# Reading a Nanobody Interface on Ribosomal Protein bL21, Edit by Edit

## The starting pose

The target is bL21, a protein of the large subunit of the bacterial ribosome. The binder is a nanobody, a single antibody domain that reaches its target mainly through three loops, CDR1, CDR2 and CDR3. Every pose here, and every gain, loss or lack of change, is a computed estimate and not a measurement.

Target sequence: MYAVIQNGGKQYRVAPGDVIRVEKLEAAEGQTVDLNPVLMVSDDQGARVGNPVLAGASVTAKVKSHGRADKIKIFKMRRRKHYRKTQGHRQYYTELEITGIK

Starting binder sequence: EVQLVESGGGLVQPGGSLRLSCAASGSISGAFLGAWYRQAPGKGRELVAGIFTDGFAIYADSVKGRFTISRDNAKNTLYLQMNSLRPEDTAVYYCAFIVLSEERGGLLFYWGQGTLVTVSS

The two are predicted to dock like this:
Amino acid sequence: MYAVIQNGGKQYRVAPGDVIRVEKLEAAEGQTVDLNPVLMVSDDQGARVGNPVLAGASVTAKVKSHGRADKIKIFKMRRRKHYRKTQGHRQYYTELEITGIK
Amino acid sequence: EVQLVESGGGLVQPGGSLRLSCAASGSISGAFLGAWYRQAPGKGRELVAGIFTDGFAIYADSVKGRFTISRDNAKNTLYLQMNSLRPEDTAVYYCAFIVLSEERGGLLFYWGQGTLVTVSS
């Protein structure tokens, strides 16, 4: 059993228990969220594919953590204003555990 | 624009085999899923088999073990090998290439015109 969801221009083929990183969500750690849109679901009843999306399906996940993939050097140069301006690229993410597909 | 041309349909006896082909013209850039659907008289169109670009294949339970989907990305061609055919497999079979569309916020289907498969004595 699995689903395919789209988030932030990326597609994730997920099953219950999988852990994925997505673009940061505002939900708190431990909170359950619904992931959308769902593009398809495959289960023991067969596969359903959306056109354009599968509106009747839902994928639930639990927020495990939030993080940032950033460049470490920029913190040590914080006292120099010029270097703070060059700290531009941020990759904030939310780590989710898939809890259910229906 | 993408055009899909199915071939390989026809009349076959129960237990027989057919191989369907679907040739795509034009660019199928970003194809998410190549698929075969079928529609029997008086029924809705249902997914028979699909194959992702990485080769992962999915099948309806009713055809699992009897049908095999395959894909030749170099030729933009999708195949369905149908073995051990049964009368309930009688339907119009449609090829689809399914792509991700930023404009639609989801999947966009390109459909073929269909090829009839009849399984009868």

Residues are numbered sequentially along each chain, not by an antibody scheme.

In the starting pose, the binder lies across strands of the target and the loop around the target's Asn51 and Pro52. From CDR1, Phe32 rests on the target's Val4 and Met40. From CDR2, Phe52 shares that patch, Phe56 covers Tyr2 and Arg13, Ile58 also touches Tyr2, and Asp54 forms a salt bridge with Arg13. Framework Leu47 meets Ala47. From CDR3, Leu100 sits on Gln11, Arg104 hydrogen-bonds to Asn51 and touches Pro52, Leu107 contacts Leu39 and pairs backbone to backbone with Pro52, and Phe109 covers Val49, Gly50 and Asn51.

This design is the first incumbent. Each step edits the incumbent of the moment, and an edit is carried forward only if the result is predicted to bind better.

## CDR1 and CDR2 over the strands

Step 1. What's the effect of F32E + I58V on binding to the target?

Result: Negative, and by a large margin in the prediction; the incumbent stays. Binder Phe32 had covered Val4 and Met40, and Ile58 had touched Tyr2. With both edits the model finds no placement it trusts, so the new contacts can't be read. A likely factor is glutamate's charge, poorly suited to a nonpolar patch, but the pair was not tested apart.

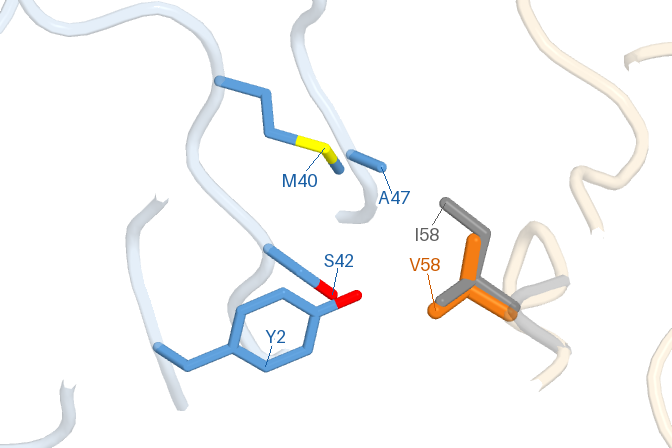
I58V, with the old side chain in gray, the new one in orange and target residues Tyr2, Met40, Ser42 and Ala47 in blue, the variant laid onto the earlier design's pose. Dashes in these pictures mark polar contacts in a single prediction; the text goes by what most predictions agree on, which may be fewer bonds.

Step 2. Is F52Y + L100N deleterious to binding of the target?

Result: Yes, strongly deleterious by prediction, and the incumbent is unchanged. Phe52 had rested on the target's Val4 and Met40, and Leu100 on Gln11. The edited binder has no reliable pose. Both edits add polarity where the binder had offered a purely nonpolar side chain, which may be the trouble, though the blame can't be divided between them.

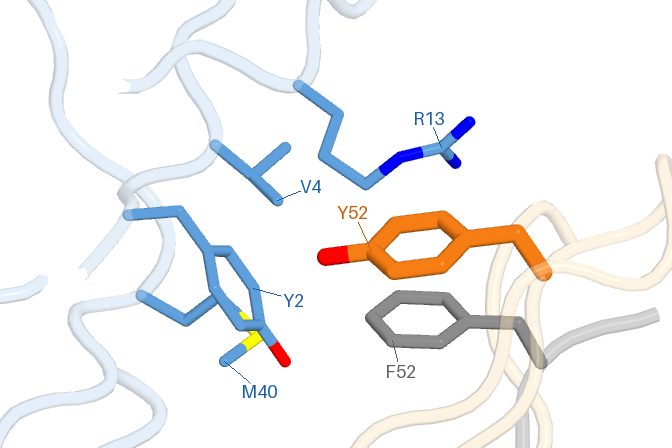
F52Y beside target residues Tyr2, Val4, Arg13 and Met40.

## The CDR3 edge along Leu39 and Pro52

Step 3. Which direction does the affinity for the target move with L107N?

Result: Upward, according to the model, and this design becomes the incumbent. Leu107 had touched the target's Leu39 and paired with Pro52 through its backbone. Asn107 keeps that pairing, and its side chain adds hydrogen bonds to the backbone of Leu39, Gly50 and Pro52. Nearby, Leu100 now also reaches Gln6 and Leu39. The probable reason is that asparagine's polar side chain can bond to the target's backbone, as leucine's cannot.

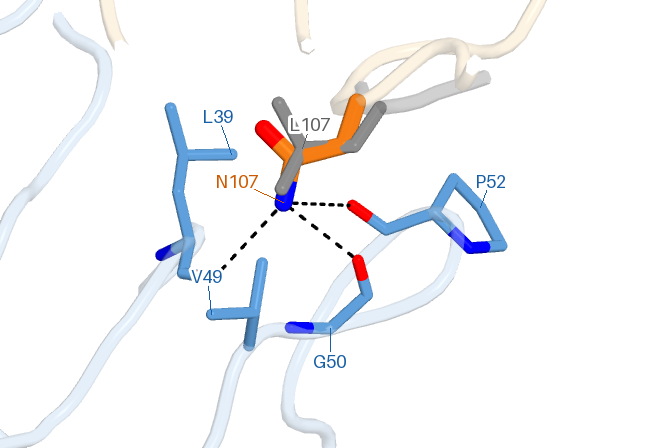
L107N beside target residues Leu39, Val49, Gly50 and Pro52.

Step 4. I'm worried R104G might wreck binding. Should I be?

Result: Yes, binding is predicted to worsen greatly, so the incumbent holds. Arg104 had hydrogen-bonded to the target's Asn51 and rested against Pro52. Glycine has no side chain to do either, which plausibly explains the loss, and the model no longer settles on a dependable pose.

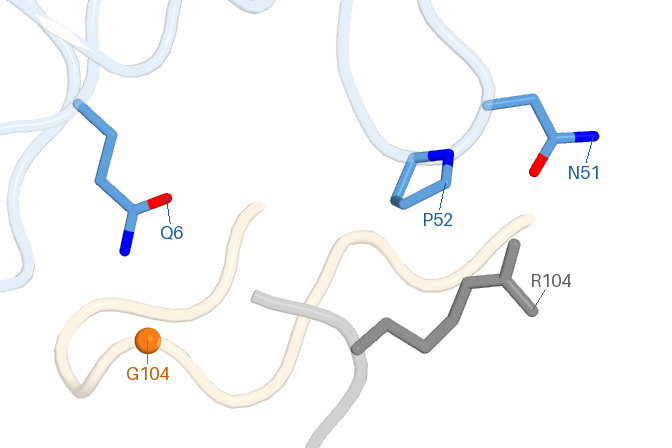
R104G beside target residues Gln6, Asn51 and Pro52, the variant laid onto the earlier design's pose.

Step 5. Is N107F a neutral change as far as binding goes?

Result: No, it's predicted to be heavily detrimental, and Asn107 stays. Asn107 had been bonding through its side chain to the backbone of the target's Leu39, Gly50 and Pro52. Phenylalanine is larger and nonpolar, so it cannot replace those side-chain bonds, a likely cause of the decline. No trustworthy pose emerges to show where the ring would go.

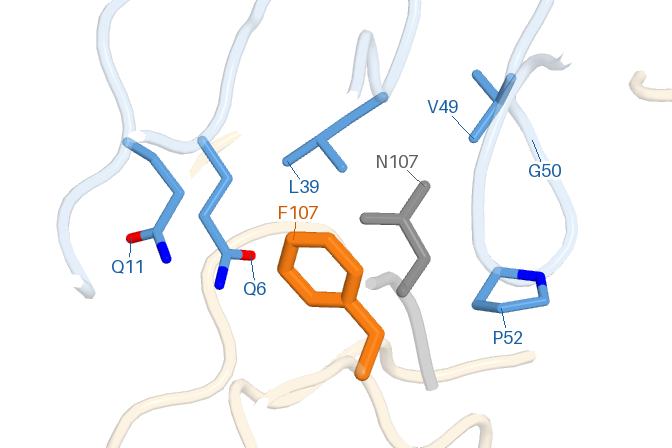
N107F beside target residues Gln6, Gln11, Leu39, Val49, Gly50 and Pro52.

Step 6. If we introduced N107P, should we expect the binder to improve?

Result: No, expect a steep decline in predicted binding; the incumbent remains. The same Asn107 bonds to the target's Leu39, Gly50 and Pro52 are at stake. Proline's side chain has no hydrogen-bonding group, so it presumably fails for want of the same polar contacts. Again the modelled placement is too uncertain to interpret.

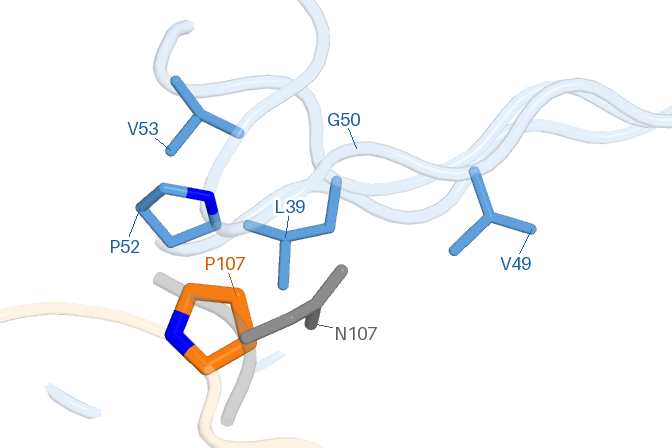
N107P beside target residues Leu39, Val49, Gly50, Pro52 and Val53.

## CDR2 and the tip of CDR3

Step 7. What's the effect of F56Y + L100K on binding to the target?

Result: Negative, with a large predicted drop, and neither edit is kept. Phe56 had covered the target's Tyr2 and Arg13, while Leu100 had nestled against Gln6, Lys10 and Leu39. The model offers no firm pose for the pair. Trading nonpolar Leu100 for a charged lysine may cost contact there, but the effect of F56Y can't be separated out.

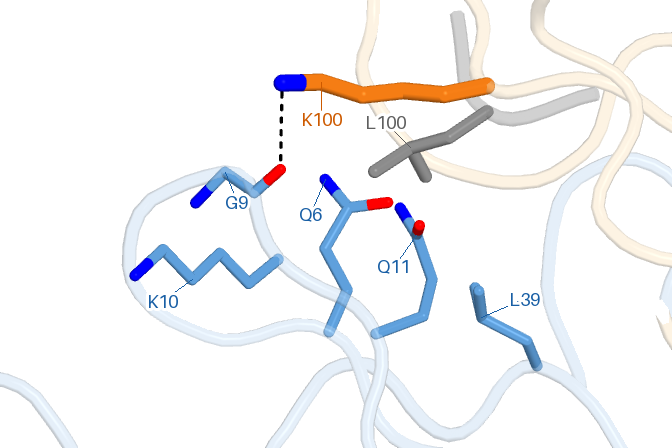
L100K beside target residues Gln6, Gly9, Lys10, Gln11 and Leu39.

Step 8. Is D54F deleterious to binding of the target?

Result: Yes, the prediction is a plain loss, and the incumbent stands. Asp54 had formed a salt bridge with the target's Arg13. Phenylalanine carries no charge and so cannot keep it, the likeliest reason for the setback. What the ring does instead is unknown, since its pose is not reliable.

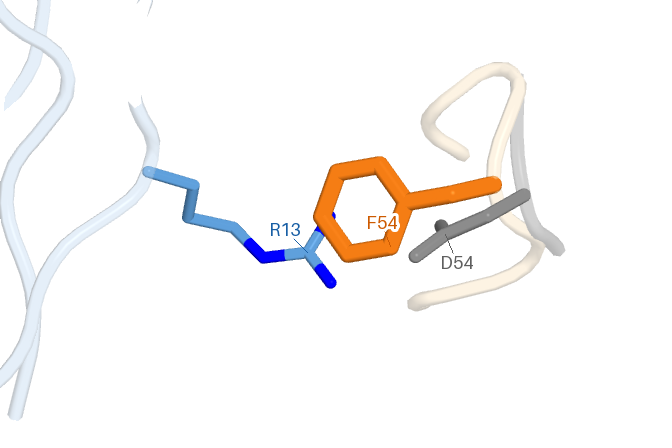
D54F beside target residue Arg13, the variant laid onto the earlier design's pose.

Step 9. Which direction does the affinity for the target move with G105D?

Result: Downward, and far, in the model's estimate; Gly105 is retained. This glycine had only grazed the target's Gln6, Pro37 and Val53, so little contact was there to lose. Aspartate adds both bulk and charge, which this close-fitting spot may not accommodate. The edited complex has no dependable pose to confirm that.

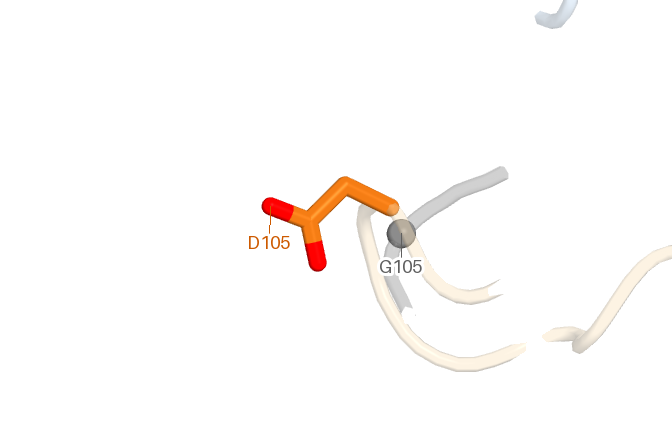
G105D, with no target residue close enough to be drawn.

Step 10. I'm worried I58F + E102P might wreck binding. Should I be?

Result: No, the pair is predicted to enhance it, and both edits carry forward in a new incumbent. Ile58 had touched the target's Tyr2; Phe58 instead covers Met40 and Ala47. Binder Leu33 also gains contact with Val49. Position 102 has no steady target contact before or after. The larger ring at 58 may supply more nonpolar surface, but the edits were never separated, so neither can claim the gain.

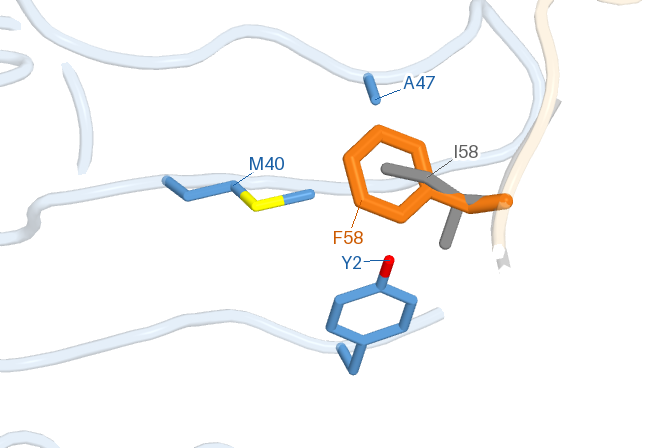
I58F beside target residues Tyr2, Met40 and Ala47.

Step 11. Is S101D a neutral change as far as binding goes?

Result: No, it's beneficial by prediction, and Asp101 joins the incumbent. Neither Ser101 nor Asp101 holds a steady contact with the target. The changes are next door: the backbone of Gly106 gains a hydrogen bond to the target's Gln6, while Leu100 gives up its contact with Leu39. These contacts don't fully explain why the aspartate helps.

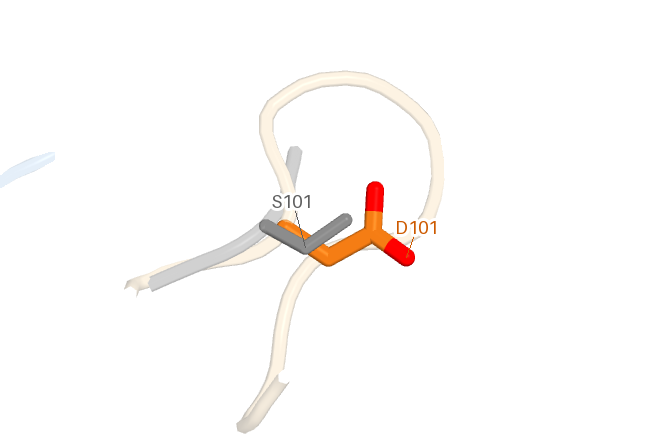
S101D, with no target residue close enough to be drawn.

## CDR1 and CDR3 around Leu39

Step 12. If we introduced F32V, should we expect the binder to improve?

Result: No, expect a large decline in predicted binding; Phe32 stays. In the incumbent, this ring lies against the target's Gln11 and Leu39. Val32 makes no steady contact, Leu100 loses Gln6 and Lys10, and the Gly106 backbone bond to Gln6 disappears. Valine is probably too small to cover the surface the ring had occupied.

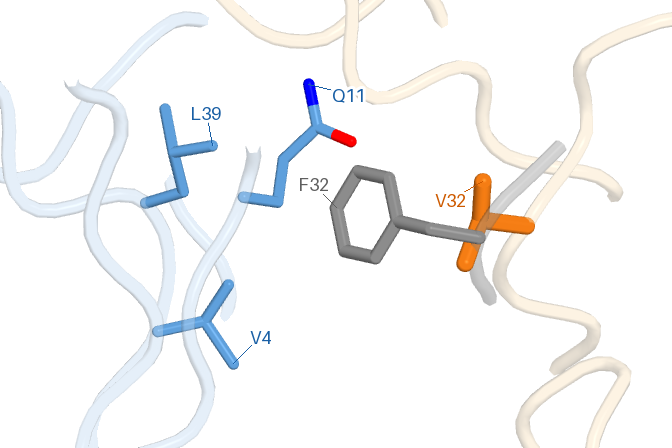
F32V beside target residues Val4, Gln11 and Leu39.

Step 13. What's the effect of N107L on binding to the target?

Result: Negative, by a wide predicted margin, so Asn107 is kept. Leu107 still touches the target's Leu39 and pairs with Pro52 through its backbone, but the side-chain bonds to the backbone of Leu39, Gly50 and Pro52 are gone. Leucine cannot make them, which fits the loss. Around it, Phe32 trades Leu39 for Val4, and Leu100 leaves Gln6 and Lys10.

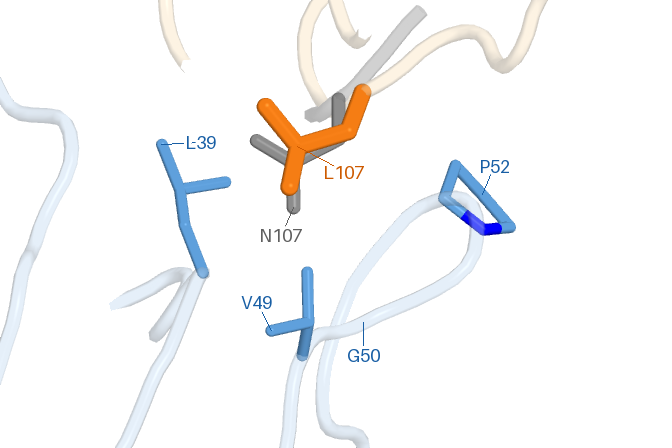
N107L beside target residues Leu39, Val49, Gly50 and Pro52.

## The Arg13 salt bridge and the CDR3 glycine

Step 14. Is D54E + F109W deleterious to binding of the target?

Result: Yes, severely so in the prediction, and the incumbent is untouched. Asp54 had held its salt bridge with the target's Arg13, and Phe109 had covered Val49 and Asn51. Glutamate keeps the charge but is longer, and tryptophan is bulkier than phenylalanine. Either change in size might upset the fit; without a firm pose or separate tests, the cause stays open.

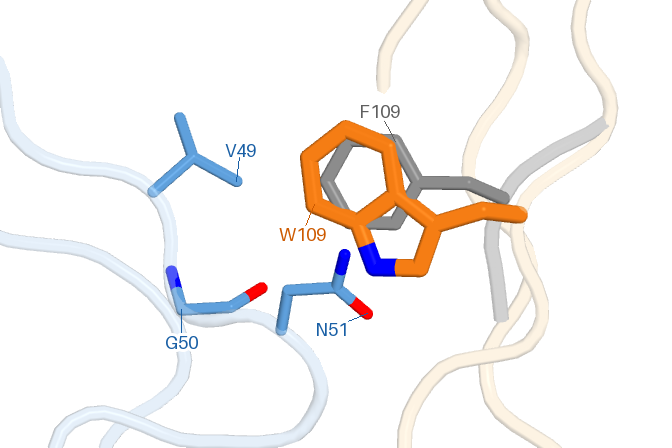
F109W beside target residues Val49, Gly50 and Asn51, the variant laid onto the earlier design's pose.

Step 15. Which direction does the affinity for the target move with G106Y?

Result: Downward, a plain predicted loss, so Gly106 remains. Tyr106 gains contact with the target's Pro37, Pro52 and Val53, and the backbone bond to Gln6 passes from residue 106 to Gly105. On contacts alone this looks like a fair trade, so they don't explain the loss; the added bulk may carry a cost they don't show.

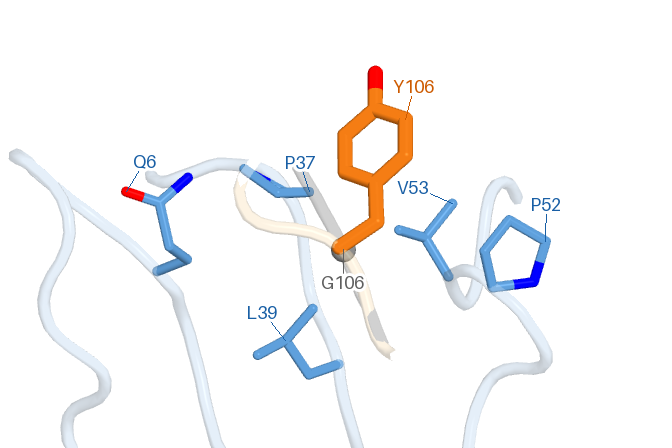
G106Y beside target residues Gln6, Pro37, Leu39, Pro52 and Val53.

Step 16. I'm worried D54S might wreck binding. Should I be?

Result: Yes, binding is predicted to fall sharply, and Asp54 stays. Its salt bridge with the target's Arg13 is lost, and Ser54 only brushes that residue. Serine is polar but uncharged, so it likely cannot replace the attraction between opposite charges.

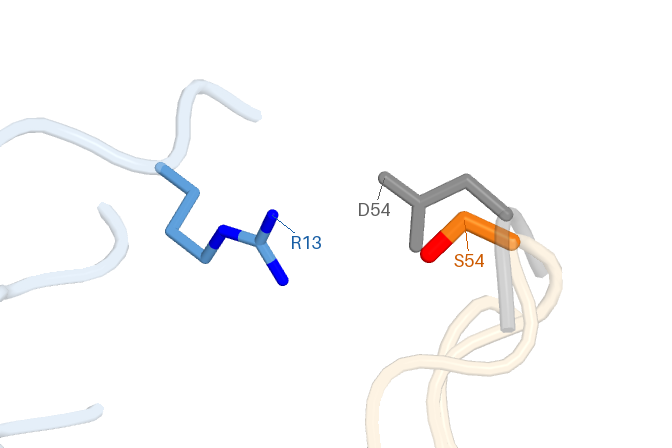
D54S beside target residue Arg13.

Step 17. Is G106F a neutral change as far as binding goes?

Result: No, it's detrimental, a plain loss by the model's estimate, and the glycine is retained. Phe106 lies against the target's Pro37, Pro52 and Val53, Gly105 takes over the backbone bond to Gln6, and Leu100 adds contact with Gly9. Here too the gained contacts don't account for the result, though the cost of a bulky side chain remains a possible reason.

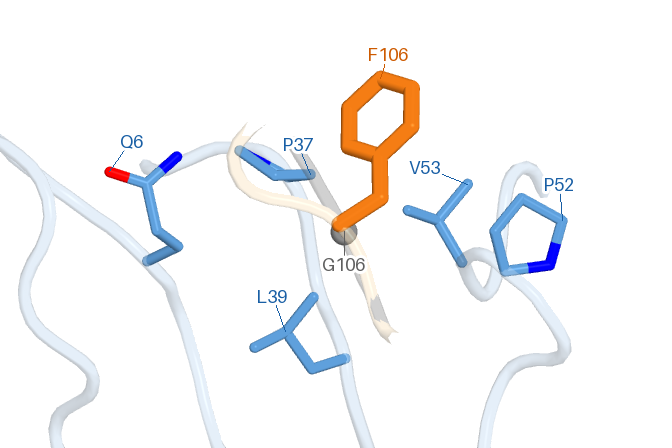
G106F beside target residues Gln6, Pro37, Leu39, Pro52 and Val53.

Step 18. If we introduced L100E, should we expect the binder to improve?

Result: No, expect a large predicted decline; Leu100 is kept. It had rested on the target's Gln6, Lys10 and Gln11. Glu100 touches Gly9 instead, and the whole pose shifts. Replacing a nonpolar side chain with a charged one probably forfeits the snug contact leucine provided.

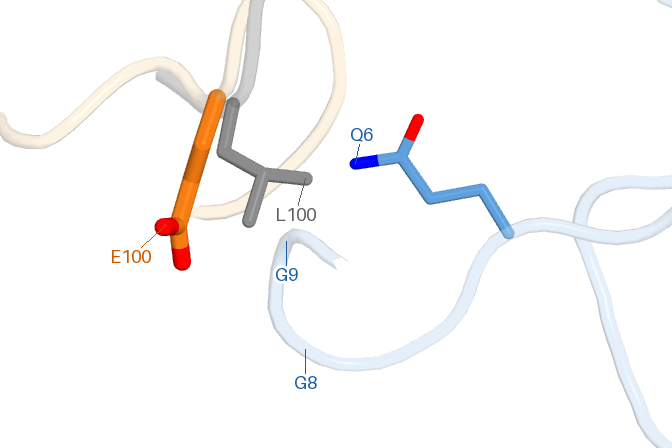
L100E beside target residues Gln6, Gly8 and Gly9, the old binder laid onto the new pose.

## The final design and what this target wants

The best design is the incumbent from step 11, carrying L107N, I58F, E102P and S101D. It is predicted to bind far better than the starting design, in a pose the model holds with confidence.

Final binder sequence: EVQLVESGGGLVQPGGSLRLSCAASGSISGAFLGAWYRQAPGKGRELVAGIFTDGFAFYADSVKGRFTISRDNAKNTLYLQMNSLRPEDTAVYYCAFIVLDPERGGNLFYWGQGTLVTVSS

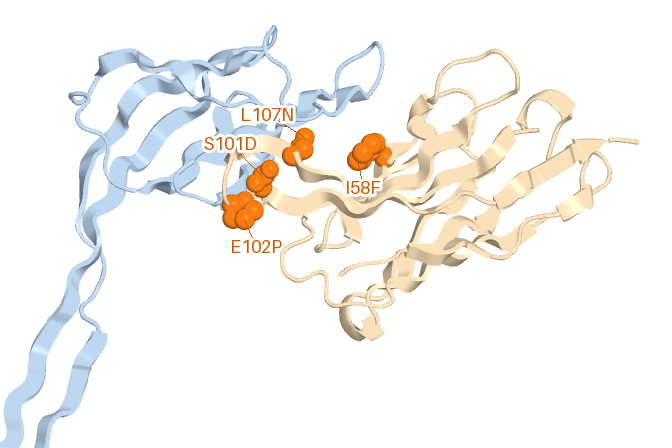
The whole final complex, target in pale blue and binder in pale orange, with the side chains that differ from the start as orange spheres.

The predictions favor a binder that combines nonpolar cover over the strands with a few well-placed polar contacts. Position 107 gives the clearest lesson: asparagine bonds through its side chain to the backbone of the target's Leu39, Gly50 and Pro52, and leucine, phenylalanine and proline each fare far worse.

Position 54 wants aspartate facing the target's Arg13. Serine and phenylalanine both lose ground; glutamate was tried only alongside another edit, so its own effect is unknown. Position 100 favors leucine near Gln6, Lys10 and Gln11. Glutamate fails there alone, while asparagine and lysine appear only in losing pairs.

Position 32 needs a large aromatic ring, since valine loses its contacts. Phenylalanine at 58 covers Met40 and Ala47, but its benefit is tied to E102P. Phenylalanines 52, 56 and 109 also line the interface, though replacements there were tested only in pairs.

Glycine is favored at 105 and 106: aspartate at the first and aromatic rings at the second are predicted to hurt, even when the rings add contacts. Arg104 mattered when it was removed early on, although it has no steady contact in the final pose. Asp101 helps without touching the target, a reminder that a contact list is not the whole story.